The surface this nanobody covers combines a loop rich in valine and lysine with neighboring helices that display tyrosines and arginines. It belongs to an integrating conjugative element protein of the PFL_4669 family. Every structure and binding outcome here is a computed prediction, and none comes from an experiment.

Target sequence: MADSEEKRTGSLHSELKIELHSHYAIGLWQGRRVEKDEDGTVVKSAIIGMPHFLNKASLINQDSLKDNPIADAAMLGMEDKLTAANSNMQALIESIGKNMQWLPKGATLSEATVSEPLDIRVYSNTPLGYRCVFLLLGFDQFARLVLQAAHYGLISRQQRYDKLSDGSRLVREIYGCAMRYRSVAVSRLDAIENNSVWQQAISEFGEPDTAVLLGTRRSIFSPPIDESSTSFLRMRDISSSLPEILTSPSSD

Starting nanobody: QVQLQESGGGLVQPGGSLRLSCAASGYNIRDSVMNWVRQAPGEGREWVSGIAEDTDETYYADSVKGRFTIARDNVKNTLYLLMDSLKSDDTAVYYCARTGSDLGSTSTKTYWGQGTQVTVSS

Predicted starting complex, target first:
């Protein structure tokens, strides 16, 4: 087979290998299309899946590299939501772990796993993508603990359902946020000029927060910014903020 | 026990608007796919709209796309159908429906409300 020569072109790719052991996490990774019954009634909603999310994360990163303040706002919003979702997933794992602590020491629990785990090699060109993958890994861990707890009678069948739904929701809400992002070819230069490209973008997405537009607030996962446009915007903002006495032309 | 109670139907002129409500009890509507289905006199059931569990993703029949809006209020545990630009063809009994939901299950047990009448006439 042909050798991979990309490893010698001066670009290094971080490779992550993961295993998913629960049907629930495998389903969230793979995604699914909407399912309807014979009458057209929706019985299962769509799930976009992790590969599709990673494509969206890459798209946001690419737009941010092009000095796009809408993409910068999206990256920051996604980082904030992922931070909250990961914290909430950890709390779910800790909570179910307390339910498990009274299991007798002599008991060996059966793994609540599929017979064929899903082995995956993951690449993302932005930390945003890896953060969502780690969220899904957390859900896989949580789902397995919930299934064990239910199997050994430590939680009810309804509690099993509610807990799995809570964990699944954390991942699916992140997917939903990514699906709302649509790439538009806009940059801070368009914002400076306040041209028709800019006006169309903000009519669809709303105007980004001023700090994001000025580049003073960014996601720590955002690519480096070219400061020429943000320097211009910051200078204009400073001039408009100065006390009137200092900025007023002298009376002659 | 699961109960669904529709309201908000009535008589309206063509081009008019209505908001249907479906109050749910016995379960959290966030946890199920919720649907609106309608049935005109002498006809079979026609799916109108659906909303995903856990998210705000929405689905519409072509006949109502752009005119109807499905929404869910998880605090009030209530499903809505906002109907604009109503036509005589929209005259029907409207039912909210909960599709049975069990993670990993293929079962599709559906729970129905009693329906609310919408009549569009001049």
């Amino acid at each position: 087979m042909a050798d991979s020569e990309e490893k010698r072109t001066g670009s290094l790719h971080s490779e992550l290998k993961i295993e998913l052991h629960s049907h629930y996490a495998i389903g969230l990774w793979q995604g699914r299309r909407v399912e309807k019954d014979e009458d057209g009634t929706v019985v299962k909603s769509a799930i976009i899946g992790m590969p599709h999310f990673l494509n969206k994360a890459s798209l946001i990163n690419q737009d941010s590299l092009k000095d796009n303040p809408i993409a910068d706002a999206a990256m920051l919003g996604m980082e904030d939501k992922l931070t909250a979702a990961n914290s909430n997933m950890q709390a779910l794992i800790e909570s179910i772990g307390k339910n498990m602590q009274w299991l007798p020491k002599g008991a060996t629990l059966s793994e609540a796993t599929v017979s064929e785990p899903l082995d995956i090699r993951v690449y993302s060109n932005t930390p945003l993508g890896y953060r969502c993958v780690f969220l899904l890994l957390g859900f896989d861990q949580f789902a397995r603990l919930v299934l064990q707890a239910a199997h050994y009678g430590l939680i009810s069948r309804q509690q099993r359902y509610d807990k799995l739904s809570d964990g699944s929701r954390l991942v699916r809400e992140i997917y939903g946020c990514a699906m709302r992002y649509r790439s538009v070819a806009v940059s801070r230069l368009d914002a400076i000029e306040n041209n028709s490209v800019w006006q169309q973008a903000i009519s669809e997405f709303g105007e980004p927060d001023t700090a994001v537009l000025l580049g003073t607030r960014r996601s720590i996962f955002s690519p480096p910014i070219d400061e020429s446009s943000t320097s211009f915007l910051r200078m204009r903002d400073i001039s408009s903020s100065l006390p009137e006495i200092l900025t007023s032309p002298s009376s002659d | 026990q699961v109960q669904l109670q529709e309201s908000g139907g009535g008589l309206v002129q063509p081009g008019g608007s209505l908001r249907l409500s479906c109050a749910a009890s016995g379960y959290n509507i966030r946890d199920s796919v919720m649907n609106w289905v309608r049935q005109a006199p002498g006809e079979g059931r026609e799916w109108v709209s659906g909303i995903a569990e856990d998210t705000d993703e929405t689905y519409y029949a072509d006949s109502v796309k752009g005119r109807f809006t499905i929404a869910r209020d998880n605090v009030k545990n209530t499903l809505y159908l906002l109907m604009d630009s109503l036509k005589s063809d929209d005259t029907a009994v409207y039912y909210c429906a909960r599709t049975g939901s069990d993670l990993g299950s293929t079962s599709t047990k559906t729970y129905w409300g009693q329906g609310t009448q919408v009549t569009v006439s001049s």

Residues are numbered sequentially along each chain, without an antibody numbering scheme. Substitutions are always in the binder, and target residues are marked as such. Each mutant is made from the template, the best design so far, which is initially the starting nanobody.

For binding to the target, is the Asn35Met and Asp102Tyr mutant an upgrade or a downgrade?

A large predicted downgrade. In CDR1, Asn35 rests against target Thr41 and hydrogen-bonds to the backbone of target Val42, while Asp102 in CDR3 has no steady partner. Methionine cannot replace that hydrogen bond, which may matter, but the mutant has no reliable pose in which to check.

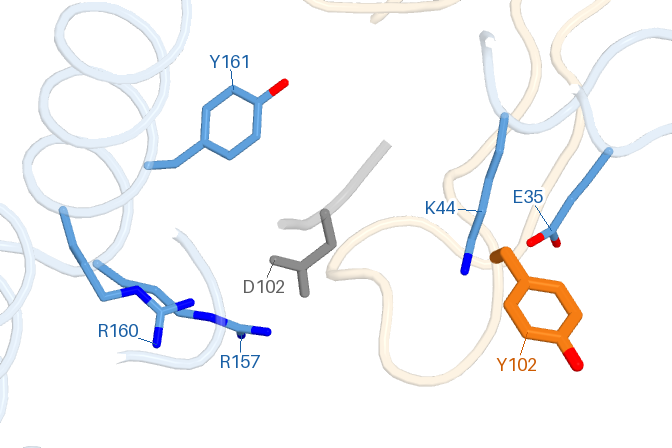
Asp102Tyr with target Lys44, Arg160 and Tyr161, showing the old side chain in gray, the new one in orange and target residues in blue. These views use one predicted model apiece and draw its polar contacts as dashes; only those that persist from model to model count as bonds in the text.

Do Tyr59Arg and Asp102Ser make the nanobody a weaker binder?

Yes, it is predicted to be far weaker. Tyr59 in CDR2 lies against target Val34 and Val42 and hydrogen-bonds to the backbone of target Ala46. A charged arginine probably suits those valines poorly, although the mutant cannot be placed with confidence and Ser102 may contribute.

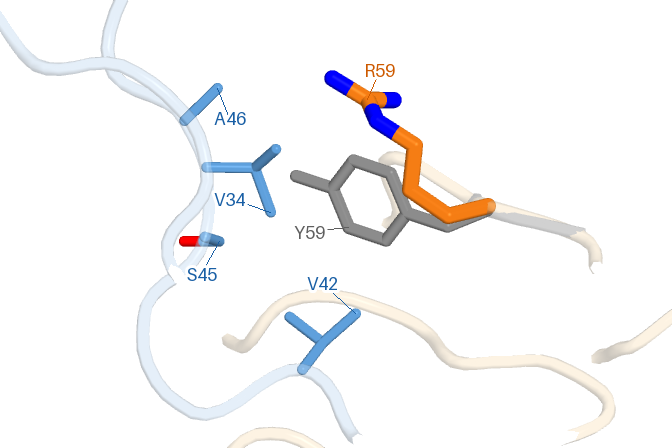
Tyr59Arg with target Val34, Val42, Ser45 and Ala46.

Would the Asp54Trp and Tyr59Ile mutant bind less well than the template?

Yes, much less well in the prediction. Asp54 in CDR2 forms salt bridges with target Arg169 and Arg172. The mutant gives up both that charge and the ring and hydroxyl of Tyr59. No dependable pose emerges, so the two effects remain entangled.

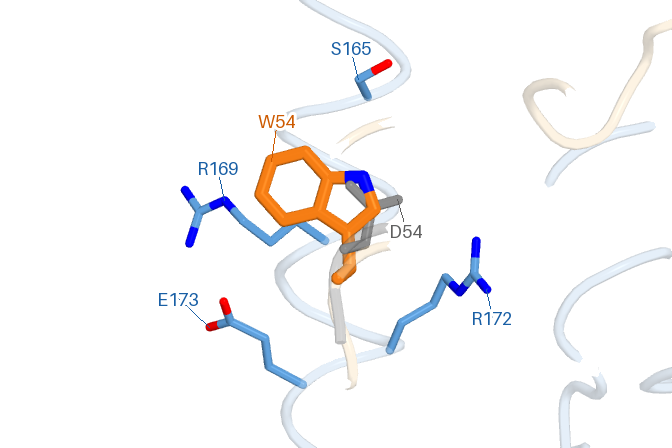
Asp54Trp with target Ser165, Arg169, Arg172 and Glu173.

Is binding impaired by Arg30Trp and Val33Phe?

Yes, predicted binding is severely impaired. In CDR1, Arg30 touches target Arg169 despite their like charges, and Val33 meets target Val42. Removing a repulsion might help, but two bulky rings may not fit here. With no trustworthy pose, crowding is only a guess.

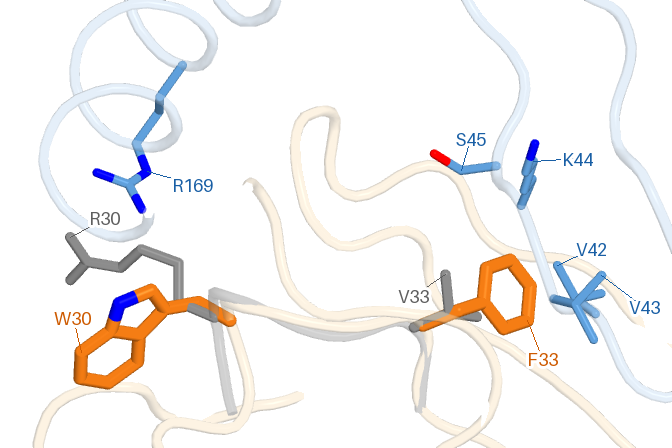
Arg30Trp and Val33Phe with target Val42, Lys44 and Arg169.

Is the Gly100Arg and Thr108Tyr mutant an upgrade or a downgrade?

A large predicted upgrade, and it becomes the template. Neither original CDR3 residue has a steady target contact. Tyr108 now lies against target Val43, while Arg100 grazes target Gln158 and Tyr161. Nearby, binder Ser101, Asp102 and Leu103 gain packing against target Lys44, Tyr24 and Leu28, respectively.

In exchange, binder Thr99 loses its hydrogen bond to the target Val42 backbone, and binder Leu103 leaves target Tyr161. Covering a valine with an aromatic ring and resettling CDR3 plausibly outweigh these losses, but neither substitution can be credited alone.

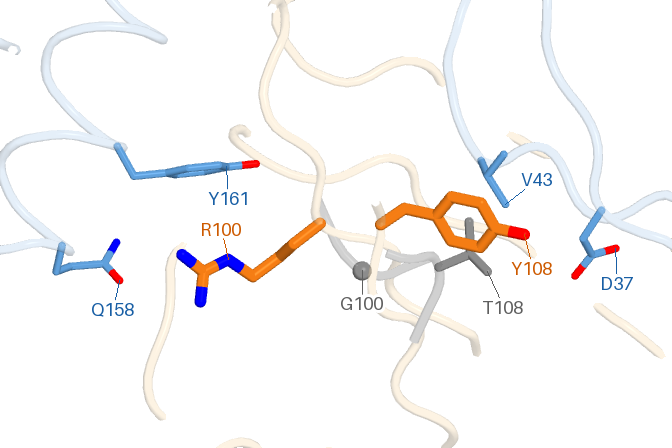
Gly100Arg and Thr108Tyr with target Asp37, Val43, Gln158 and Tyr161.

Do Asp31Phe and Thr99Phe weaken binding?

Yes, computed binding is far weaker. Asp31 in CDR1 has a hydrogen bond to target Ser165 and a backbone hydrogen bond with target Tyr161, whereas Phe31 merely leans on the serine. Phe99 in CDR3 keeps threonine's contact with target Val43 and adds target Thr41, while binder Arg30 stops packing against target Arg169. The added nonpolar contact may be poor compensation for the lost hydrogen bonds.

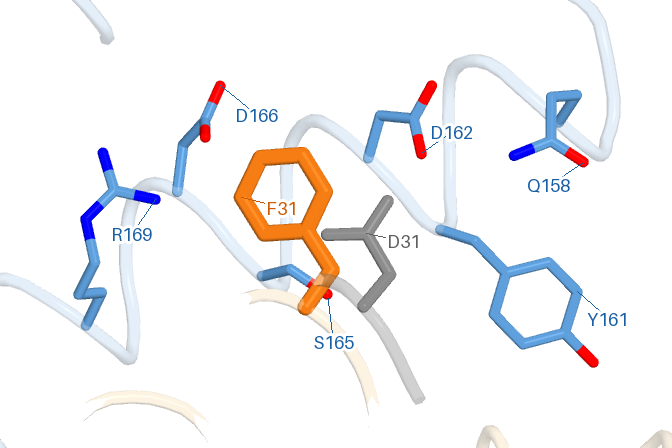
Asp31Phe with target Tyr161, Asp162, Ser165 and Arg169.

Would the Gly104Gln and Tyr108Met mutant bind less well than the template?

Yes, it is expected to bind less well. In CDR3, Gln104 settles against target His23 and Tyr24, which glycine only brushes, and Met108 reaches target Val43 and Lys44. However, binder Ser101 loses its packing with target Lys44, and binder Asp102 loses both its packing with target Tyr24 and a salt bridge to target Arg160. The Tyr108 ring may support CDR3 better than flexible methionine does.

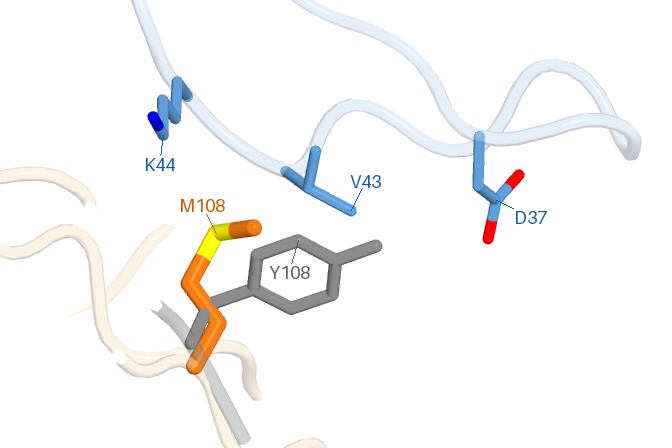
Tyr108Met with target Asp37, Val43 and Lys44.

Is binding impaired by Val33Thr and Asn35Phe?

Yes, heavily, according to the prediction. Both original residues hold target Val42, one through nonpolar contact and the other through a hydrogen bond to its backbone. Threonine makes the first site more polar and phenylalanine cannot supply the bond. That is a plausible cause, though the mutant's placement is uncertain.

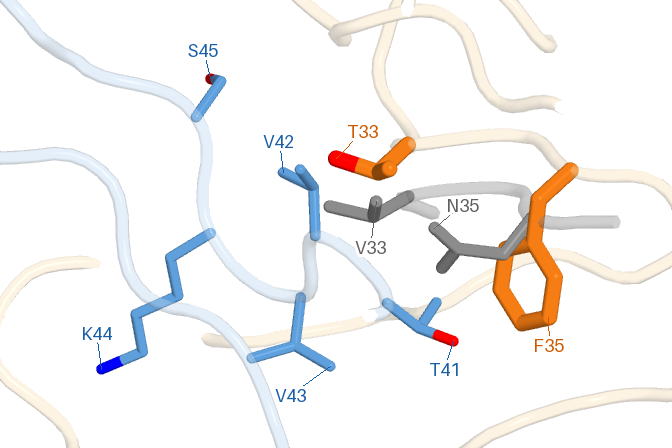
Val33Thr and Asn35Phe with target Thr41, Val42 and Val43.

Is the Asp31Asn and Gly104Tyr mutant an upgrade or a downgrade?

Neither; it is a predicted sideways move, and the template stays. Asn31 keeps the backbone hydrogen bond with target Tyr161 and replaces a like-charge approach to target Asp162 with a hydrogen bond. It also bonds to target Arg169 in place of target Ser165. Tyr104 covers target His23 and Tyr24, but binder Asp102 loses its salt bridge, so gains and losses may cancel.

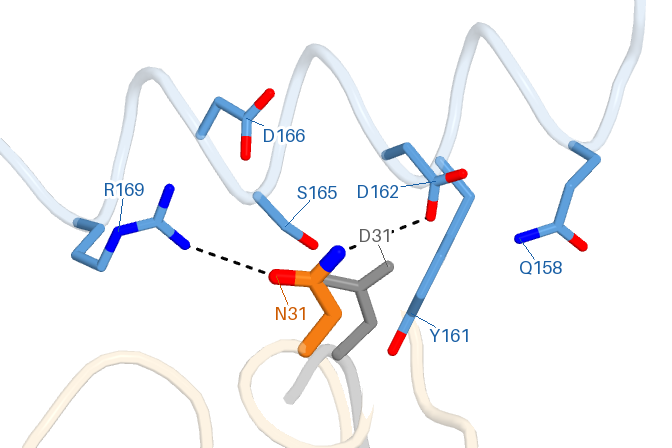
Asp31Asn with target Tyr161, Asp162, Ser165 and Arg169.

Do Asp102Glu and Ser107Arg make this a weaker binder?

No, modelled binding is about the same, and neither is carried forward. Glu102 retains aspartate's hydrogen bond to target Tyr24 and salt bridge to target Arg160, while its packing moves to target Tyr161. CDR3 position 107 only skims target Lys44 with either side chain, so the interface chemistry changes little.

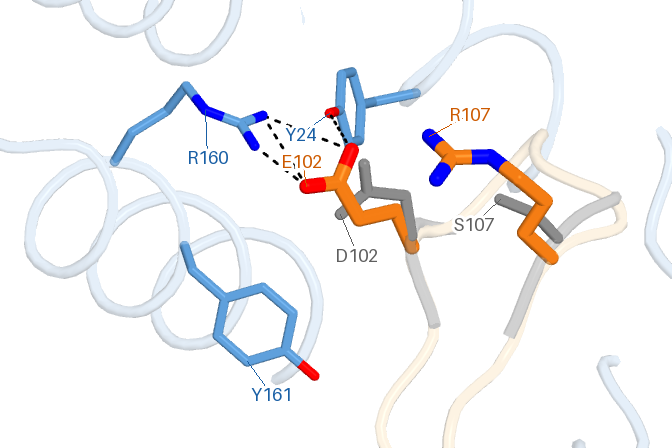
Asp102Glu and Ser107Arg with target Tyr24, Arg160 and Tyr161.

Would the Glu53His and Tyr108Met mutant bind less well than the template?

Yes, predicted binding falls sharply. Glu53 in CDR2 forms salt bridges with target Arg32 and Arg172 and hydrogen-bonds to target Ser45. The largely neutral histidine manages only a hydrogen bond to target Arg172, and Met108 has no steady contact here. Both the lost charge pairing and the uncovered target Val43 probably contribute.

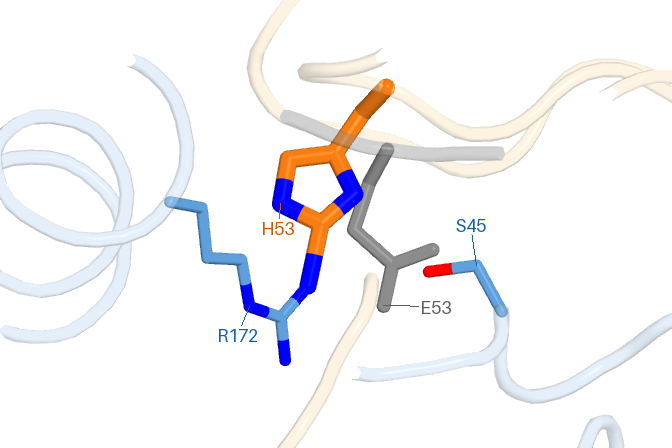
Glu53His with target Ser45 and Arg172.

Is binding impaired by Ala52Trp and Ser105Arg?

Yes, computed binding is greatly impaired. Ala52 in CDR2 hardly reaches target Ser45, whereas Trp52 presses against target Ile47 and Ile48. Arg105 in CDR3 keeps serine's backbone hydrogen bond with target Lys44 and adds contact with target Tyr161. The nanobody shifts, however, separating binder Trp47, Thr55 and Tyr59 from target Val42, Arg172 and Val34, respectively. The extra bulk appears to displace established contacts.

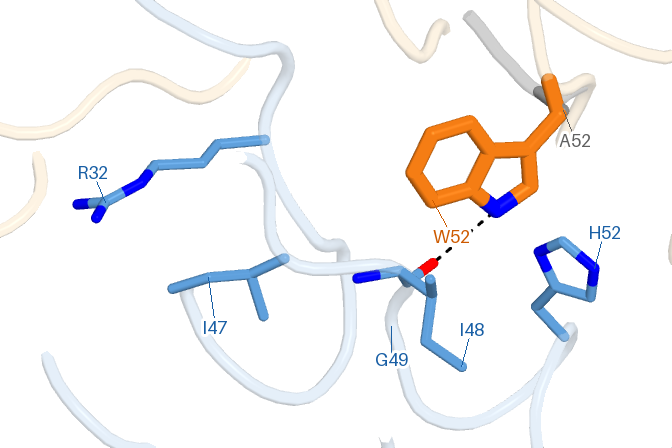
Ala52Trp with target Arg32, Ile47 and Ile48.

Is the Tyr59Val and Asp102Val mutant an upgrade or a downgrade?

A predicted downgrade. Val59 scarcely reaches target Val42 and lacks tyrosine's hydrogen bond to the target Ala46 backbone. Val102 still touches target Tyr24, but without aspartate's hydrogen bond to it or salt bridge to target Arg160. Valine seems too short at one site and too nonpolar at the other.

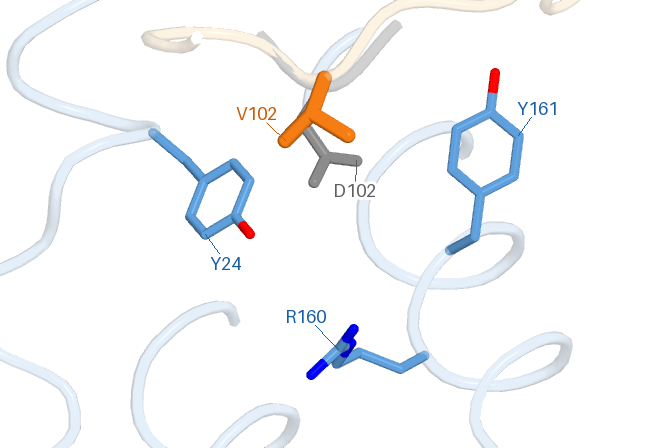
Asp102Val with target Tyr24, Arg160 and Tyr161.

Do Asn35Thr and Glu53Gly weaken binding?

Yes, it is expected to be far weaker. Glycine removes the carboxylate that pairs with target Arg32 and Arg172, and threonine may be too short to reach the target Val42 backbone as asparagine does. This reasoning rests on the template, since the mutant yields no convincing pose.

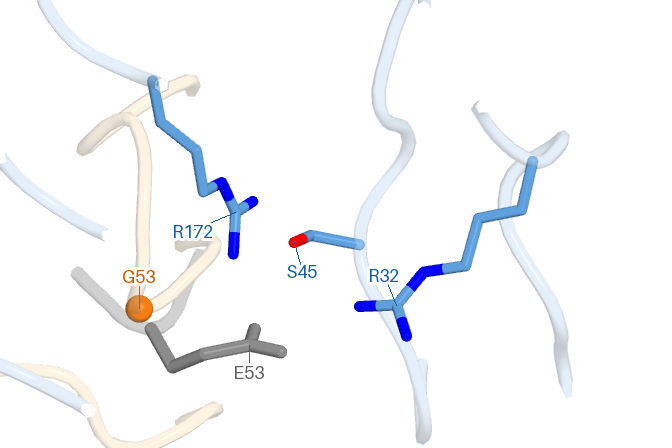
Glu53Gly with target Arg32, Ser45 and Arg172.

Would the Asp54Phe and Gly104Val mutant bind less well than the template?

No, it is predicted to bind better, and it becomes the template. Phe54 gives up aspartate's hydrogen bonds to target Ser165 and Ser168 and its salt bridge to target Arg172, yet still lies against target Arg169 and Arg172. Aromatic rings can pair well with arginine's flat, charged end. Val104 turns a glancing contact with target His23 and Tyr24 into packing.

Binder Ser101 also gains a backbone hydrogen bond with target Tyr161, while binder Asp102 loses its salt bridge. Either substitution could drive the gain. An aromatic residue is at least tolerated at position 54, suggesting that the earlier Asp54Trp mutant suffers from its larger ring or from the accompanying Tyr59Ile.

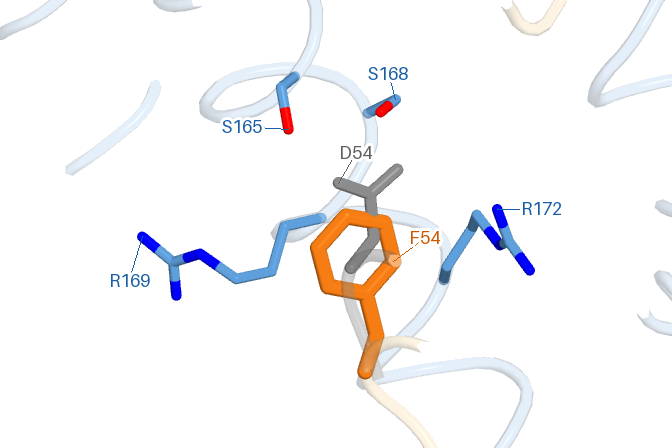
Asp54Phe with target Ser165, Ser168, Arg169 and Arg172.

Is binding impaired by Val33Met and Ser105His?

Yes, modelled binding is impaired. Val33 now touches target Val42 and Lys44, and methionine keeps only the former. His105 loses serine's backbone hydrogen bond with target Lys44 and just grazes target Tyr161. Binder Asn35 also loses its packing with target Thr41, suggesting a looser fit along the target loop.

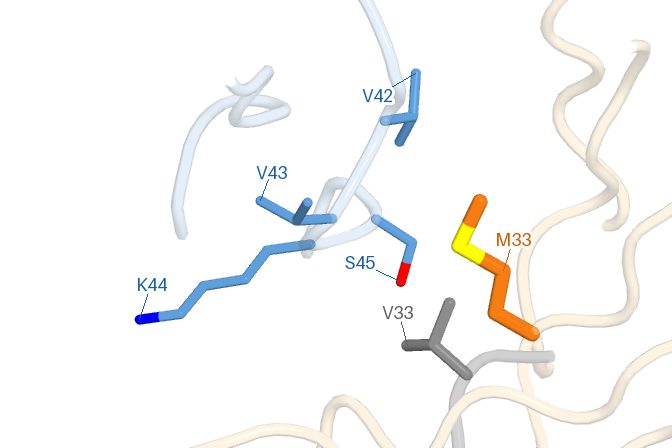
Val33Met with target Val42, Val43, Lys44 and Ser45.

Is the Tyr59Trp and Asp102Ile mutant an upgrade or a downgrade?

A downgrade in predicted binding. Trp59 meets target Val42 and Ser45 but loses tyrosine's contact with target Val34 and its bond to the target Ala46 backbone. Ile102 cannot keep aspartate's hydrogen bond to target Tyr24, and binder Val104 slips off that ring too. Nonpolar bulk seems a poor replacement for these well-placed polar groups.

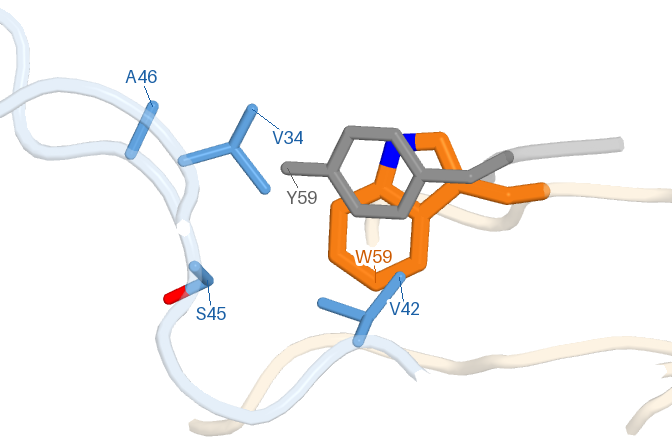
Tyr59Trp with target Val34, Val42, Ser45 and Ala46.

The best design overall carries Asp54Phe, Gly100Arg, Gly104Val and Thr108Tyr. Its interface is modelled with confidence, and it is predicted to bind far better than the starting nanobody.

Final sequence: QVQLQESGGGLVQPGGSLRLSCAASGYNIRDSVMNWVRQAPGEGREWVSGIAEFTDETYYADSVKGRFTIARDNVKNTLYLLMDSLKSDDTAVYYCARTRSDLVSTSYKTYWGQGTQVTVSS

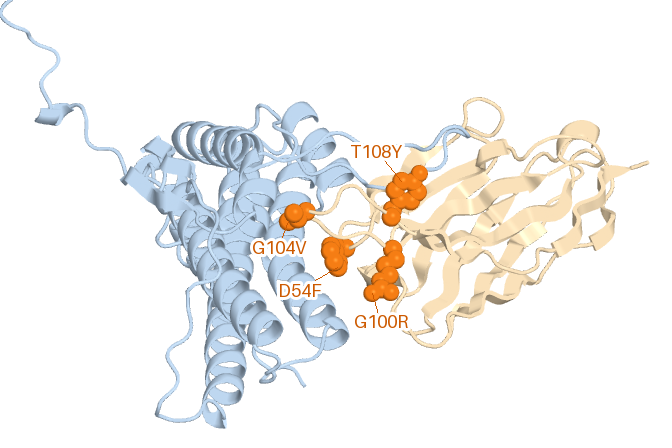
The whole final complex, with the target in pale blue, the binder in pale orange and side chains that differ from the start as orange spheres.

Along the target loop, the predictions favor a binder that covers the valines and hydrogen-bonds to the backbone. The binder does this with compact Val33, the Asn35 amide, Ser105 and the rings of framework Trp47, Tyr59 and Tyr108. Facing the target's arginines, the favored arrangement is an acid at binder position 53 beside phenylalanine at 54. In CDR3, Arg100 and Ser101 meet target Tyr161, an acid at 102 hydrogen-bonds to target Tyr24, and nonpolar Leu103 and Val104 cover the patch around that residue.

The predictions disfavor mutants that add bulk at binder positions 33, 52 or 105, remove the acid at 53, or replace Asn35, Tyr59 or Tyr108. A small polar residue also appears preferable to a ring at binder position 31. Because every mutant carries a pair of substitutions, these preferences are inferences, but together they favor adding contact where the binder makes little, provided its existing hold on the target loop stays in place.